A surface that mixes exposed aromatic rings, acidic side chains and free backbone groups poses a double problem for a binder: it must cover the greasy parts while replacing the water it strips from the polar ones. The target here, a cystatin domain-containing protein from Ancylostoma ceylanicum, offered such a surface, built from strands, loops and helical residues.

The target sequence was: MRTLIAVLALCALTYTKNCPKMIKKITQRKIDNVNTVAFVTVTNATEKGKKKVYDLLYETYFDVNDKPAPRQWSVRRTITIECDRVKLRVGDDYFLGCKSENTDCKFVRPYGDLTTTENKLLKLQ

The starting design, a helical minibinder of 88 residues, was: SRKEEAIERAVELLDEYPDNARRFIRRIIELLAESGLSEEQLHRYNRPLPQLRRMLDAANRAGDRRERRRRRRAFRARLREVFEENYN

Predicted structure:
């Protein structure tokens, strides 16, 4: 009885799809729609059916919208992307915007494609 | 001082990885993580480190040696400034 209820509650928590967009431009609106923006490197990738599992090294986090960045620094996390619209490359760097650190992610932006306007928006210059 | 020692180590890392901004910044992150700084002190580097990465990438992409030297000089000045402002 209680074991079944606990299992159902855990299943409900794990059913949120993690399907970010690979975006061509970071805007203030996109930053406002997330709680964290992190600069990450992809160190490994594995496919399991429709899911893509990536090992990420989180190098830095940004304070966004007066919300504190996560306190952990230089951490490694696994992210599961549950859709076909995003494919990350091992060895590449990205800006990753999520409602949580590695779940409910809204956007991914390649570091190599950042424009001068985006650098200013992220205060990287 | 400890700050000046950290700056010296950062410059040594730049000489060790002159053309690889990703590896240089990774080593700077490791240096800071091992320095005994609190999490709040480390948060001060969240924007400066990507800035430094972009500056070093830009220096390494310069089309001629004079421009590359100029950009690397600006980078070293910014690197020192970042440590001067945030390392304690």
């Amino acid at each position: 009885m209680r074991t079944l209820i606990a299992v159902l509650a855990l299943c409900a928590l794990t059913y949120t799809k993690n399907c970010p967009k690979m975006i061509k431009k970071i805007t203030q609106r996109k930053i406002d729609n997330v709680n964290t923006v992190a600069f990450v490197t992809v160190t490994n990738a594995t496919e399991k059916g429709k899911k893509k599992v990536y090992d990420l090294l989180y190098e830095t986090y940004f304070d966004v919208n007066d919300k504190p960045a996560p306190r952990q620094w230089s951490v490694r996390r696994t992210i599961t992307i549950e859709c076909d619209r995003v494919k990350l490359r091992v060895g590449d760097d990205y800006f990753l915007g999520c409602k949580s650190e590695n779940t409910d992610c809204k956007f991914v932006r390649p570091y190599g494609d950042l424009t001068t306007t985006e650098n200013k928006l992220l205060k990287l210059q | 001082s400890r700050k000046e020692e950290a700056i010296e180590r950062a410059v040594e890392l730049l000489d060790e990885y002159p053309d690889n901004a990703r590896r240089f910044i990774r080593r700077i992150i490791e240096l800071l993580a091992e320095s005994g700084l609190s999490e709040e002190q480390l948060h001060r580097y969240n924007r400066p480190l990507p800035q430094l990465r972009r500056m070093l990438d830009a220096a390494n992409r310069a089309g001629d040696r004079r421009e590359r030297r100029r950009r690397r000089r600006a980078f070293r000045a910014r690197l020192r400034e970042v440590f001067e402002e945030n390392y304690n």

All structures and binding outcomes described here were predicted by computer, and none was measured. The starting design had no reliably predicted position on the target. It served as the first baseline, meaning the best design so far, from which each variant was made and against which it was judged. Edits always refer to binder residues.

The first variant, Ile29Met/Glu39Arg, underperformed in silico. It put a more flexible hydrophobic side chain in helix 2 and reversed a charge in helix 3. Neither design could be placed on the target with confidence, so no contacts were available to explain the decline, and the baseline stayed.

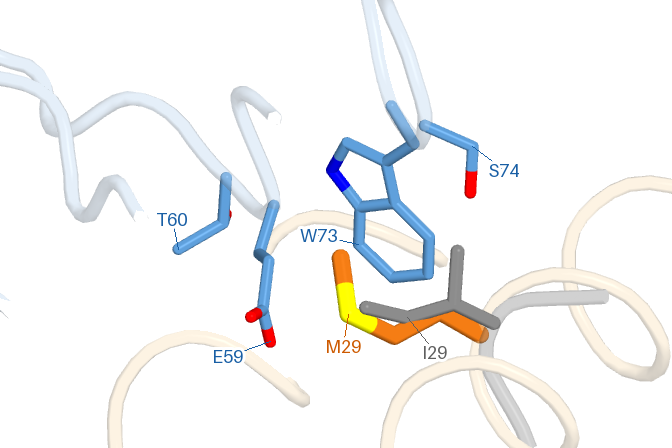
Ile29Met is shown near target Glu59, Thr60, Trp73 and Ser74, with the old side chain gray, the new one orange and target residues blue. Throughout, dashed lines are the polar contacts of just the one model drawn; only those that persist from model to model count as bonds in the text.

With Arg47Ile/Arg54Val, computed binding went down. Two long, positive side chains on helix 3 became short, branched hydrocarbons. The binding geometry remained uncertain, leaving the cause unknown, and both edits were dropped.

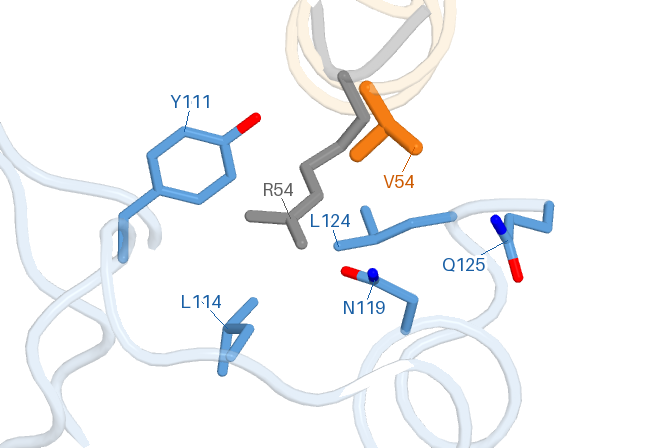
Arg54Val is shown with target Tyr111, Leu114, Asn119 and Leu124.

Ala33Glu/Glu39Ala was computed to be favorable, and a well-defined complex appeared. On helix 2, the new Glu33 lay against target Trp73 and hydrogen-bonded to its backbone, which an alanine side chain cannot do. Binder Ala39 only grazed target Ala69. The hydrogen bond plausibly helped to locate the binder, although removing the charge at position 39 may also have mattered. Both edits entered the baseline.

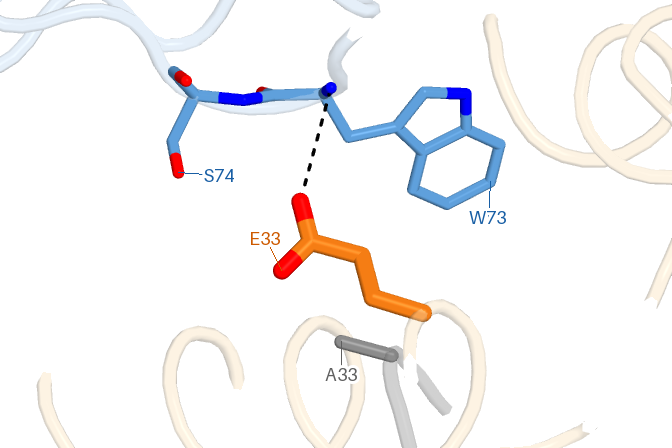
Ala33Glu is shown with target Trp73 and Ser74.

Pro50Ile/Gln51Gly outperformed that baseline in silico and was carried forward. In helix 3, Pro50 had rested on target Tyr61, Phe62 and Leu124. Ile50 kept the latter two and reached target Phe39, Thr60 and Phe95, a largely hydrophobic cluster well suited to a branched hydrocarbon. Binder Gly51 gave up the glutamine's hydrogen bond to the backbone of target Lys123 and most of its contact with Leu124.

Nearby, binder Arg47 gained packing against target Phe62 and hydrogen bonds to the backbones of Asp63 and Leu122, and it no longer sat close to the like charge of target Lys123. Binder Glu33 and His43 lost hydrogen bonds to the target backbone. Better filling of the cluster is a likely explanation for the gain, but removing proline and adding glycine can both reshape a helix, and their effects were not separated.

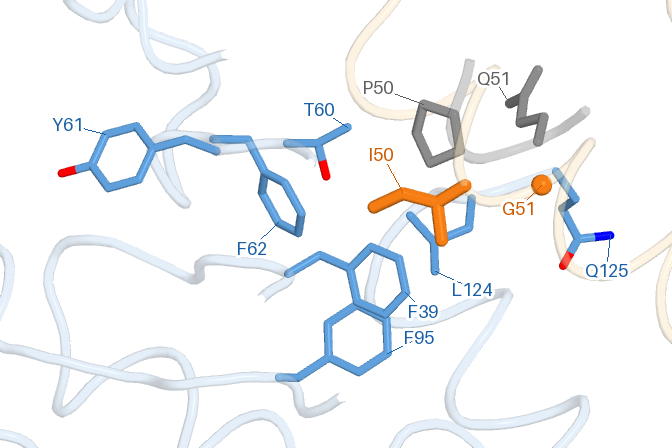
Pro50Ile/Gln51Gly is shown with target Phe39, Thr60, Tyr61, Phe62, Phe95 and Leu124.

The single edit Asn46Ala raised computed binding. Asn46, in helix 3, had hydrogen-bonded to target Trp73 and the backbone of target Tyr61. Alanine simply packed against Trp73, while binder Leu32 lost its contact with that residue. A hydrogen bond pays only if it makes up for the water displaced, so a small, nonpolar, helix-favoring residue may have been the cheaper neighbor for this ring. Ala46 was kept.

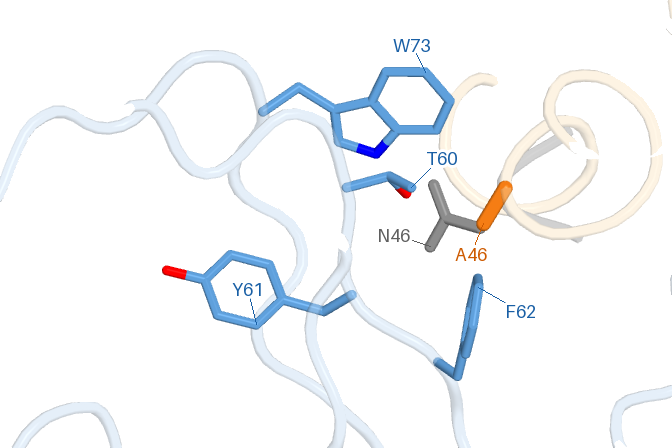
Asn46Ala is shown with target Thr60, Tyr61, Phe62 and Trp73.

Ala39Leu/Arg47Lys was far inferior by the score, and the binder could no longer be placed reliably. In the baseline, Ala39 had merely brushed target Arg71, whereas Arg47 had lain against target Phe62, Lys123 and Leu124 and bonded to the backbones of Asp63 and Leu122. Lysine keeps the charge but lacks the flat guanidinium group that can span separate carbonyls. That may explain the loss, though the added bulk at position 39 could have contributed. Neither edit was retained.

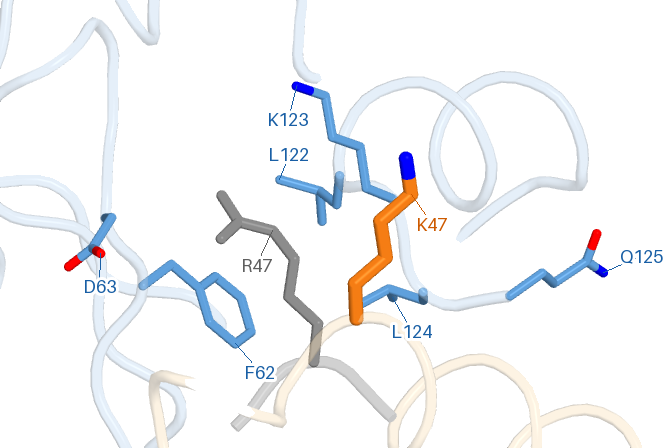
Arg47Lys is shown with the variant laid onto the earlier design's pose, near target Phe62, Asp63, Leu122 and Lys123.

Computed binding went up with Ile29Val/Arg54Ile, which became the baseline. Val29 preserved the isoleucine's contact with target Trp73. Binder Arg54 had touched target Tyr111, Leu114 and Asn119, hydrogen-bonding to the latter two, while Ile54 kept only the packing against Tyr111. Elsewhere, binder Glu33 regained its bond to the backbone of target Trp73, and binder His43 met target Pro68. The smaller side chains may have let both helices settle more comfortably, but neither edit can be credited alone.

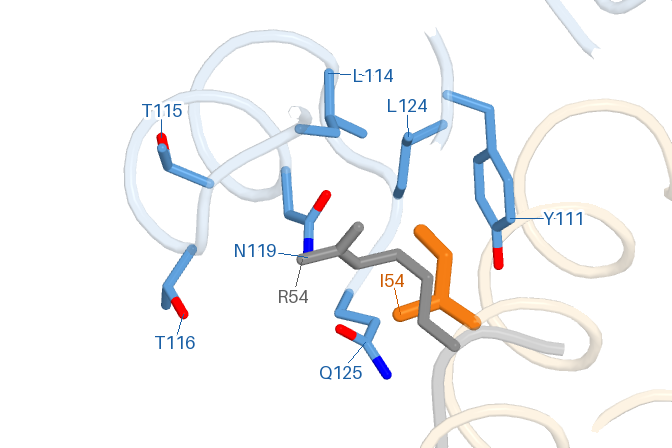
Arg54Ile is shown with target Tyr111, Leu114, Asn119 and their neighbors.

Arg44Leu left computed binding essentially unchanged. Neither side chain at this helix 3 position made lasting contact with the target, which fits the indifference to charge. A hydrogen bond appeared between the backbone of binder Ala46 and target Thr60 without evident benefit, and the edit was not adopted.

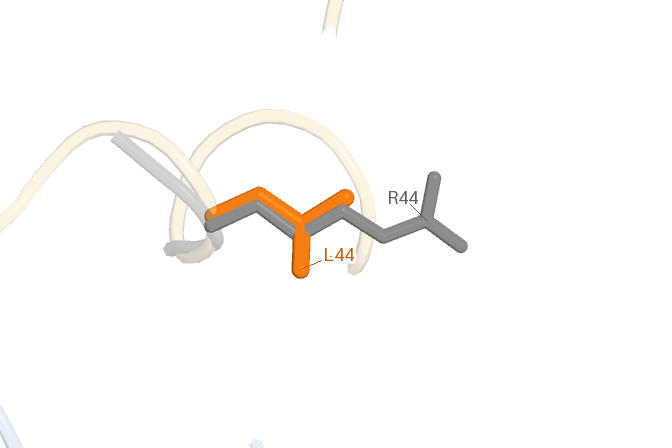
Arg44Leu is shown, with no target residue close enough to be drawn.

Arg26Tyr/His43Phe underperformed badly in silico and was discarded. Arg26, in helix 2, had packed against target Leu57 and bonded to the backbone of Tyr58, but tyrosine found no stable partner. His43, in helix 3, had nestled among target Tyr61, Pro68, Ala69 and Trp73, hydrogen-bonding to Trp73 and the Ala69 backbone. Phenylalanine, whose ring has no polar atoms, touched only Ala69. Binder Asp57 gained contact with target Tyr111, but binder Ile25 left target Glu59, and binder Glu33 lost its bonds to the target backbone. Either edit could have caused this wider disruption.

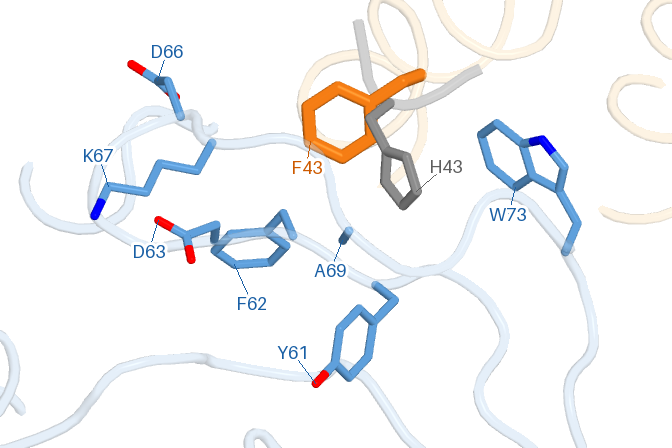
His43Phe is shown with target Tyr61, Phe62, Asp66, Ala69 and Trp73.

For Leu49Phe/Ile54Leu, computed binding fell steeply, and no dependable complex emerged. In helix 3, Leu49 had sat against target Thr60 and Trp73, and Ile54 against target Tyr111. Both replacements were still hydrophobic, which suggests that shape mattered at one or both sites: phenylalanine is bulkier than leucine, and leucine branches farther out than isoleucine. The baseline stood.

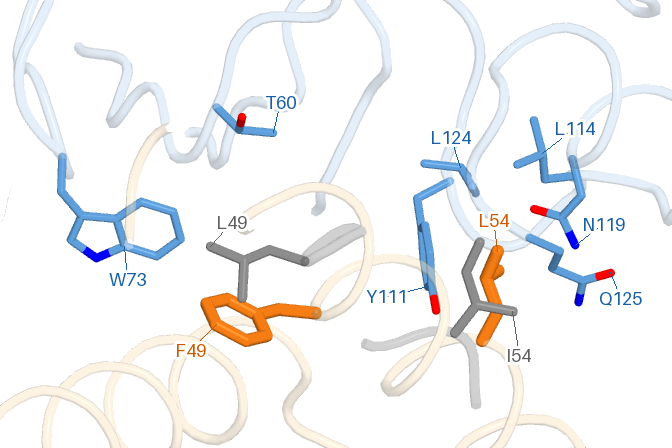
Leu49Phe/Ile54Leu is shown with target Thr60, Trp73, Tyr111 and Leu114.

Glu33Asp/Ile54Lys was computed to be strongly unfavorable and was set aside. Glu33 had hydrogen-bonded to target Ser74 and to the backbones of Trp73 and Ser74. Aspartate, one methylene shorter, hardly reached Trp73. Binder Lys54 exchanged packing against target Tyr111 for a hydrogen bond to Asn119. Binder Arg26 gained a salt bridge to target Glu59, but binder Ile25 and His43 lost packing contacts. Insufficient reach at position 33 is a reasonable inference, although the lysine may share the blame.

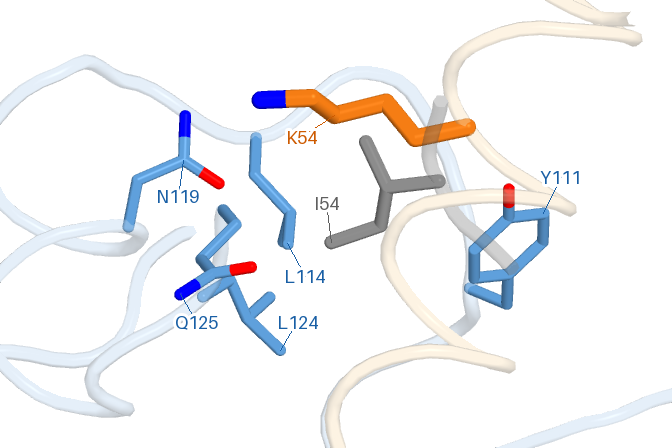
Ile54Lys is shown with target Tyr111, Leu114, Asn119 and Leu124.

Glu30Ala/Arg44Leu came out about level with the baseline by the score. Neither position 30, in helix 2, nor position 44 engaged the target persistently before or after, so their charges seemed dispensable for the modelled interface. The edits were not carried forward.

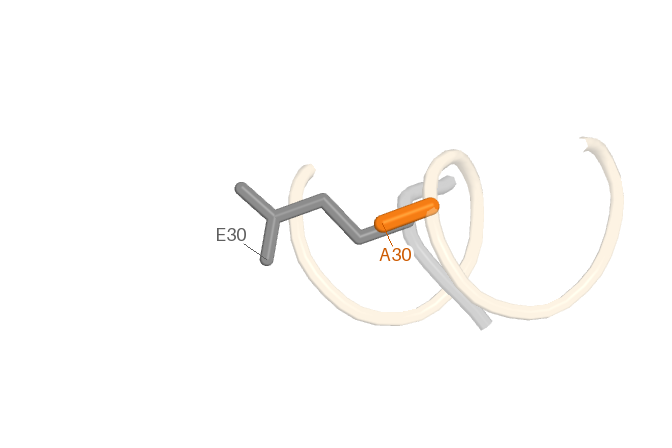
Glu30Ala is shown, with no target residue near enough to appear.

His43Asn/Met55Ile made no appreciable difference to computed binding, and the baseline was retained. Asn43 kept only the contact with target Pro68, and Ile55 lost the methionine's glancing contact with target Gln125. The backbone of binder Ala46 again bonded to target Thr60. The contacts do not readily explain why losing so much of the histidine's network cost so little, but they warn against treating every modelled hydrogen bond as essential.

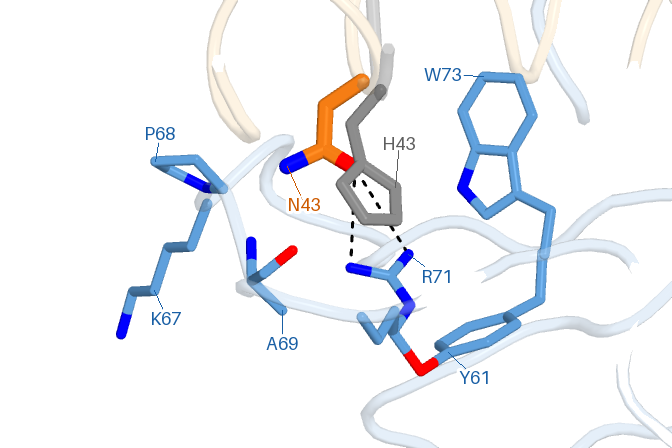
His43Asn is shown with target Tyr61, Pro68, Ala69 and Trp73.

Glu40Thr/Ile50Lys sent computed binding sharply down and left the binder without a trustworthy placement. Glu40, in helix 3, had leaned on target Pro68, while Ile50 had occupied the cluster of target Phe39, Phe62, Phe95 and Leu124. Burying a charge among such residues is costly, making lysine the likelier culprit, though it was not tested alone. Both edits were rejected.

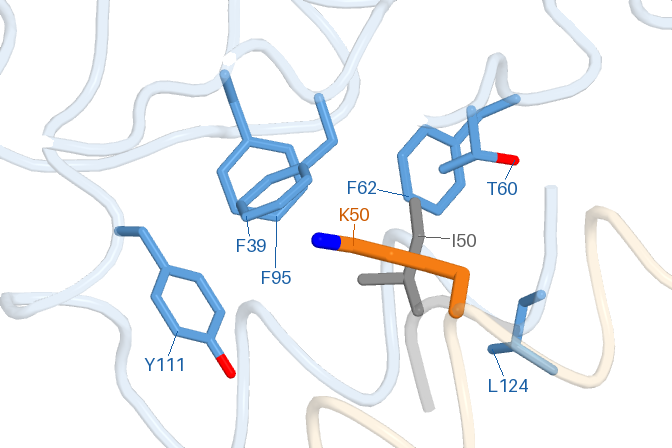
Ile50Lys is shown with target Phe39, Phe62, Phe95 and Leu124.

By the score, Val29Arg/Gly51Gln was markedly inferior, and it was not kept. Arg29 still touched target Trp73 and added a salt bridge to Glu59 and a hydrogen bond to Ser74. Binder Gln51 packed against target Leu124, which glycine had only skimmed. Along helix 2, however, contacts were reshuffled: despite some new interactions, Ile25 left target Glu59, Arg26 left target Leu57, and Glu33 lost its bond to the backbone of target Trp73. The long arginine may have won its contacts by displacing its neighbors, although an effect of the glutamine cannot be excluded.

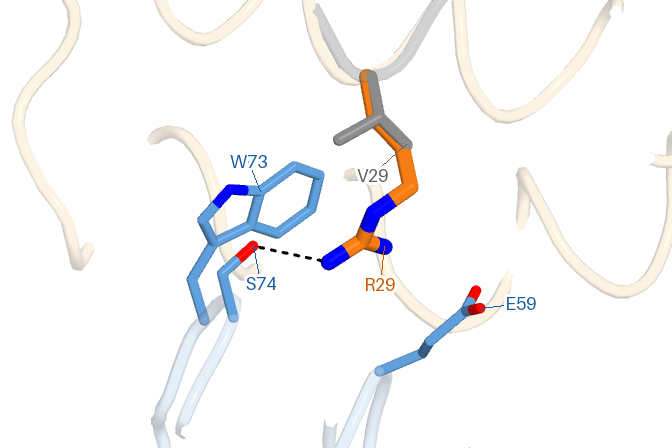
Val29Arg is shown with the old binder laid onto the new pose, near target Glu59, Trp73 and Ser74.

Arg22Glu/Glu40Met underperformed by a wide margin in silico. Arg22, in helix 2, had formed a salt bridge with target Asp93 and a hydrogen bond to the backbone of Gly91. Glutamate instead placed a negative charge beside that aspartate, and binder Ile25, Arg26 and Glu33 also lost contacts. Since Met40 preserved the packing against target Pro68, repulsion at position 22 is the more plausible cause. The baseline was unchanged.

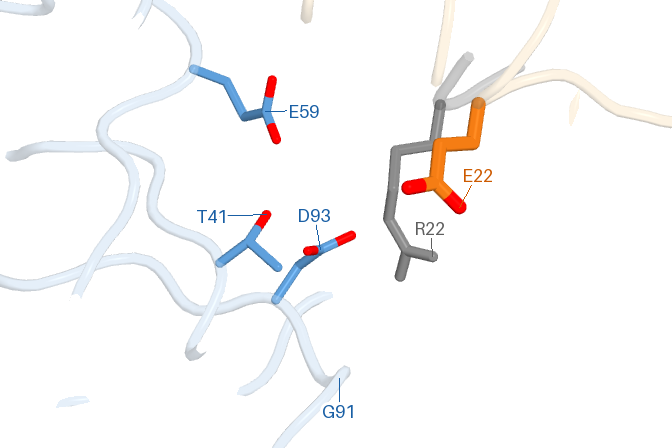
Arg22Glu is shown with target Thr41, Glu59, Gly91 and Asp93.

His43Asp, made alone, was computed to be highly unfavorable and was dropped. Aspartate abandoned the histidine's partners for a salt bridge with target Arg71. Binder Arg26 also gained a salt bridge, to target Glu59, but binder Ile25 lost its packing and binder Glu33 its bonds to the target backbone. Because the similarly sized asparagine had been tolerated, the negative charge was probably responsible, perhaps by drawing the binder into a poorer alignment.

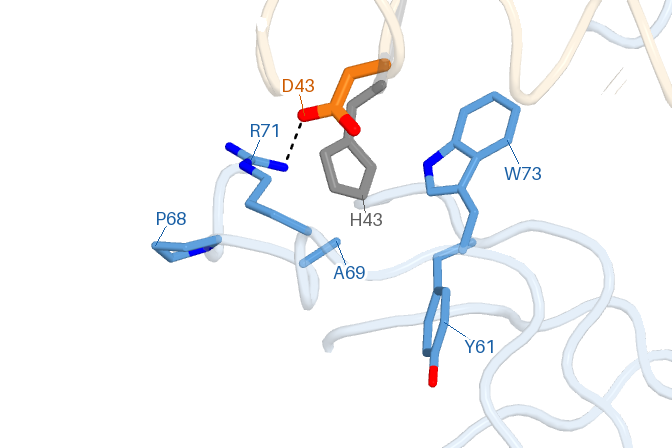
His43Asp is shown with target Tyr61, Pro68, Ala69, Arg71 and Trp73.

The best design overall was therefore the baseline established by Ile29Val/Arg54Ile, which carried Ile29Val/Ala33Glu/Glu39Ala/Asn46Ala/Pro50Ile/Gln51Gly/Arg54Ile relative to the start. It was far superior to the starting design by the score, and its interface was predicted with confidence.

Its sequence was: SRKEEAIERAVELLDEYPDNARRFIRRIVELLEESGLSAEQLHRYARPLIGLRIMLDAANRAGDRRERRRRRRAFRARLREVFEENYN

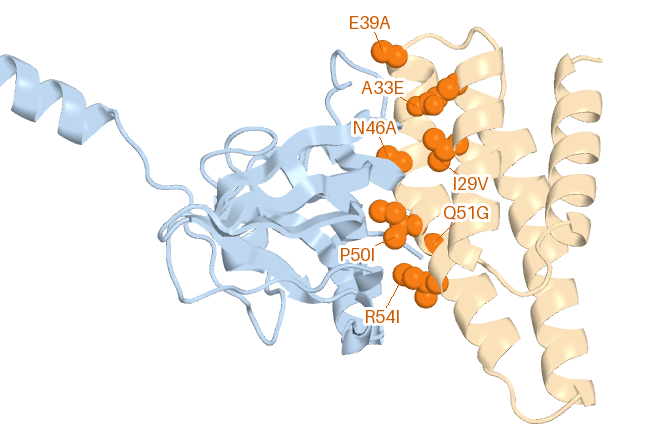
The whole final complex is shown with the target pale blue, the binder pale orange and the side chains that differ from the start as orange spheres.

The predictions favored a binder that covered two hydrophobic areas with closely fitted side chains. Binder Ile50 sat among target Phe39, Phe62, Phe95 and Leu124, with binder Ile54 nearby on target Tyr111. Target Trp73 was surrounded by binder Val29, Leu42, His43, Tyr45, Ala46 and Leu49. Single edits gave the clearest evidence here, favoring alanine over asparagine at position 46 and histidine over aspartate at 43.

Around these areas, the favored design used long polar side chains: Arg22 facing target Asp93, and Arg26, Glu33 and Arg47 reaching the target backbone, with Arg47 also pairing with target Asp66. Binder Arg53 bridged target Glu59 and Asp93, and binder Asp57 bonded to target Tyr111, though neither was varied. Binder positions 30 and 44 appeared tolerant. The predictions argued against negative charge at 43 and, less certainly because the edits came in pairs, against an acid at 22, lysine at 47, 50 or 54, a shorter acid at 33, and extra bulk at 29 or 49. They favored keeping both helices seated together over adding a salt bridge at the expense of that fit.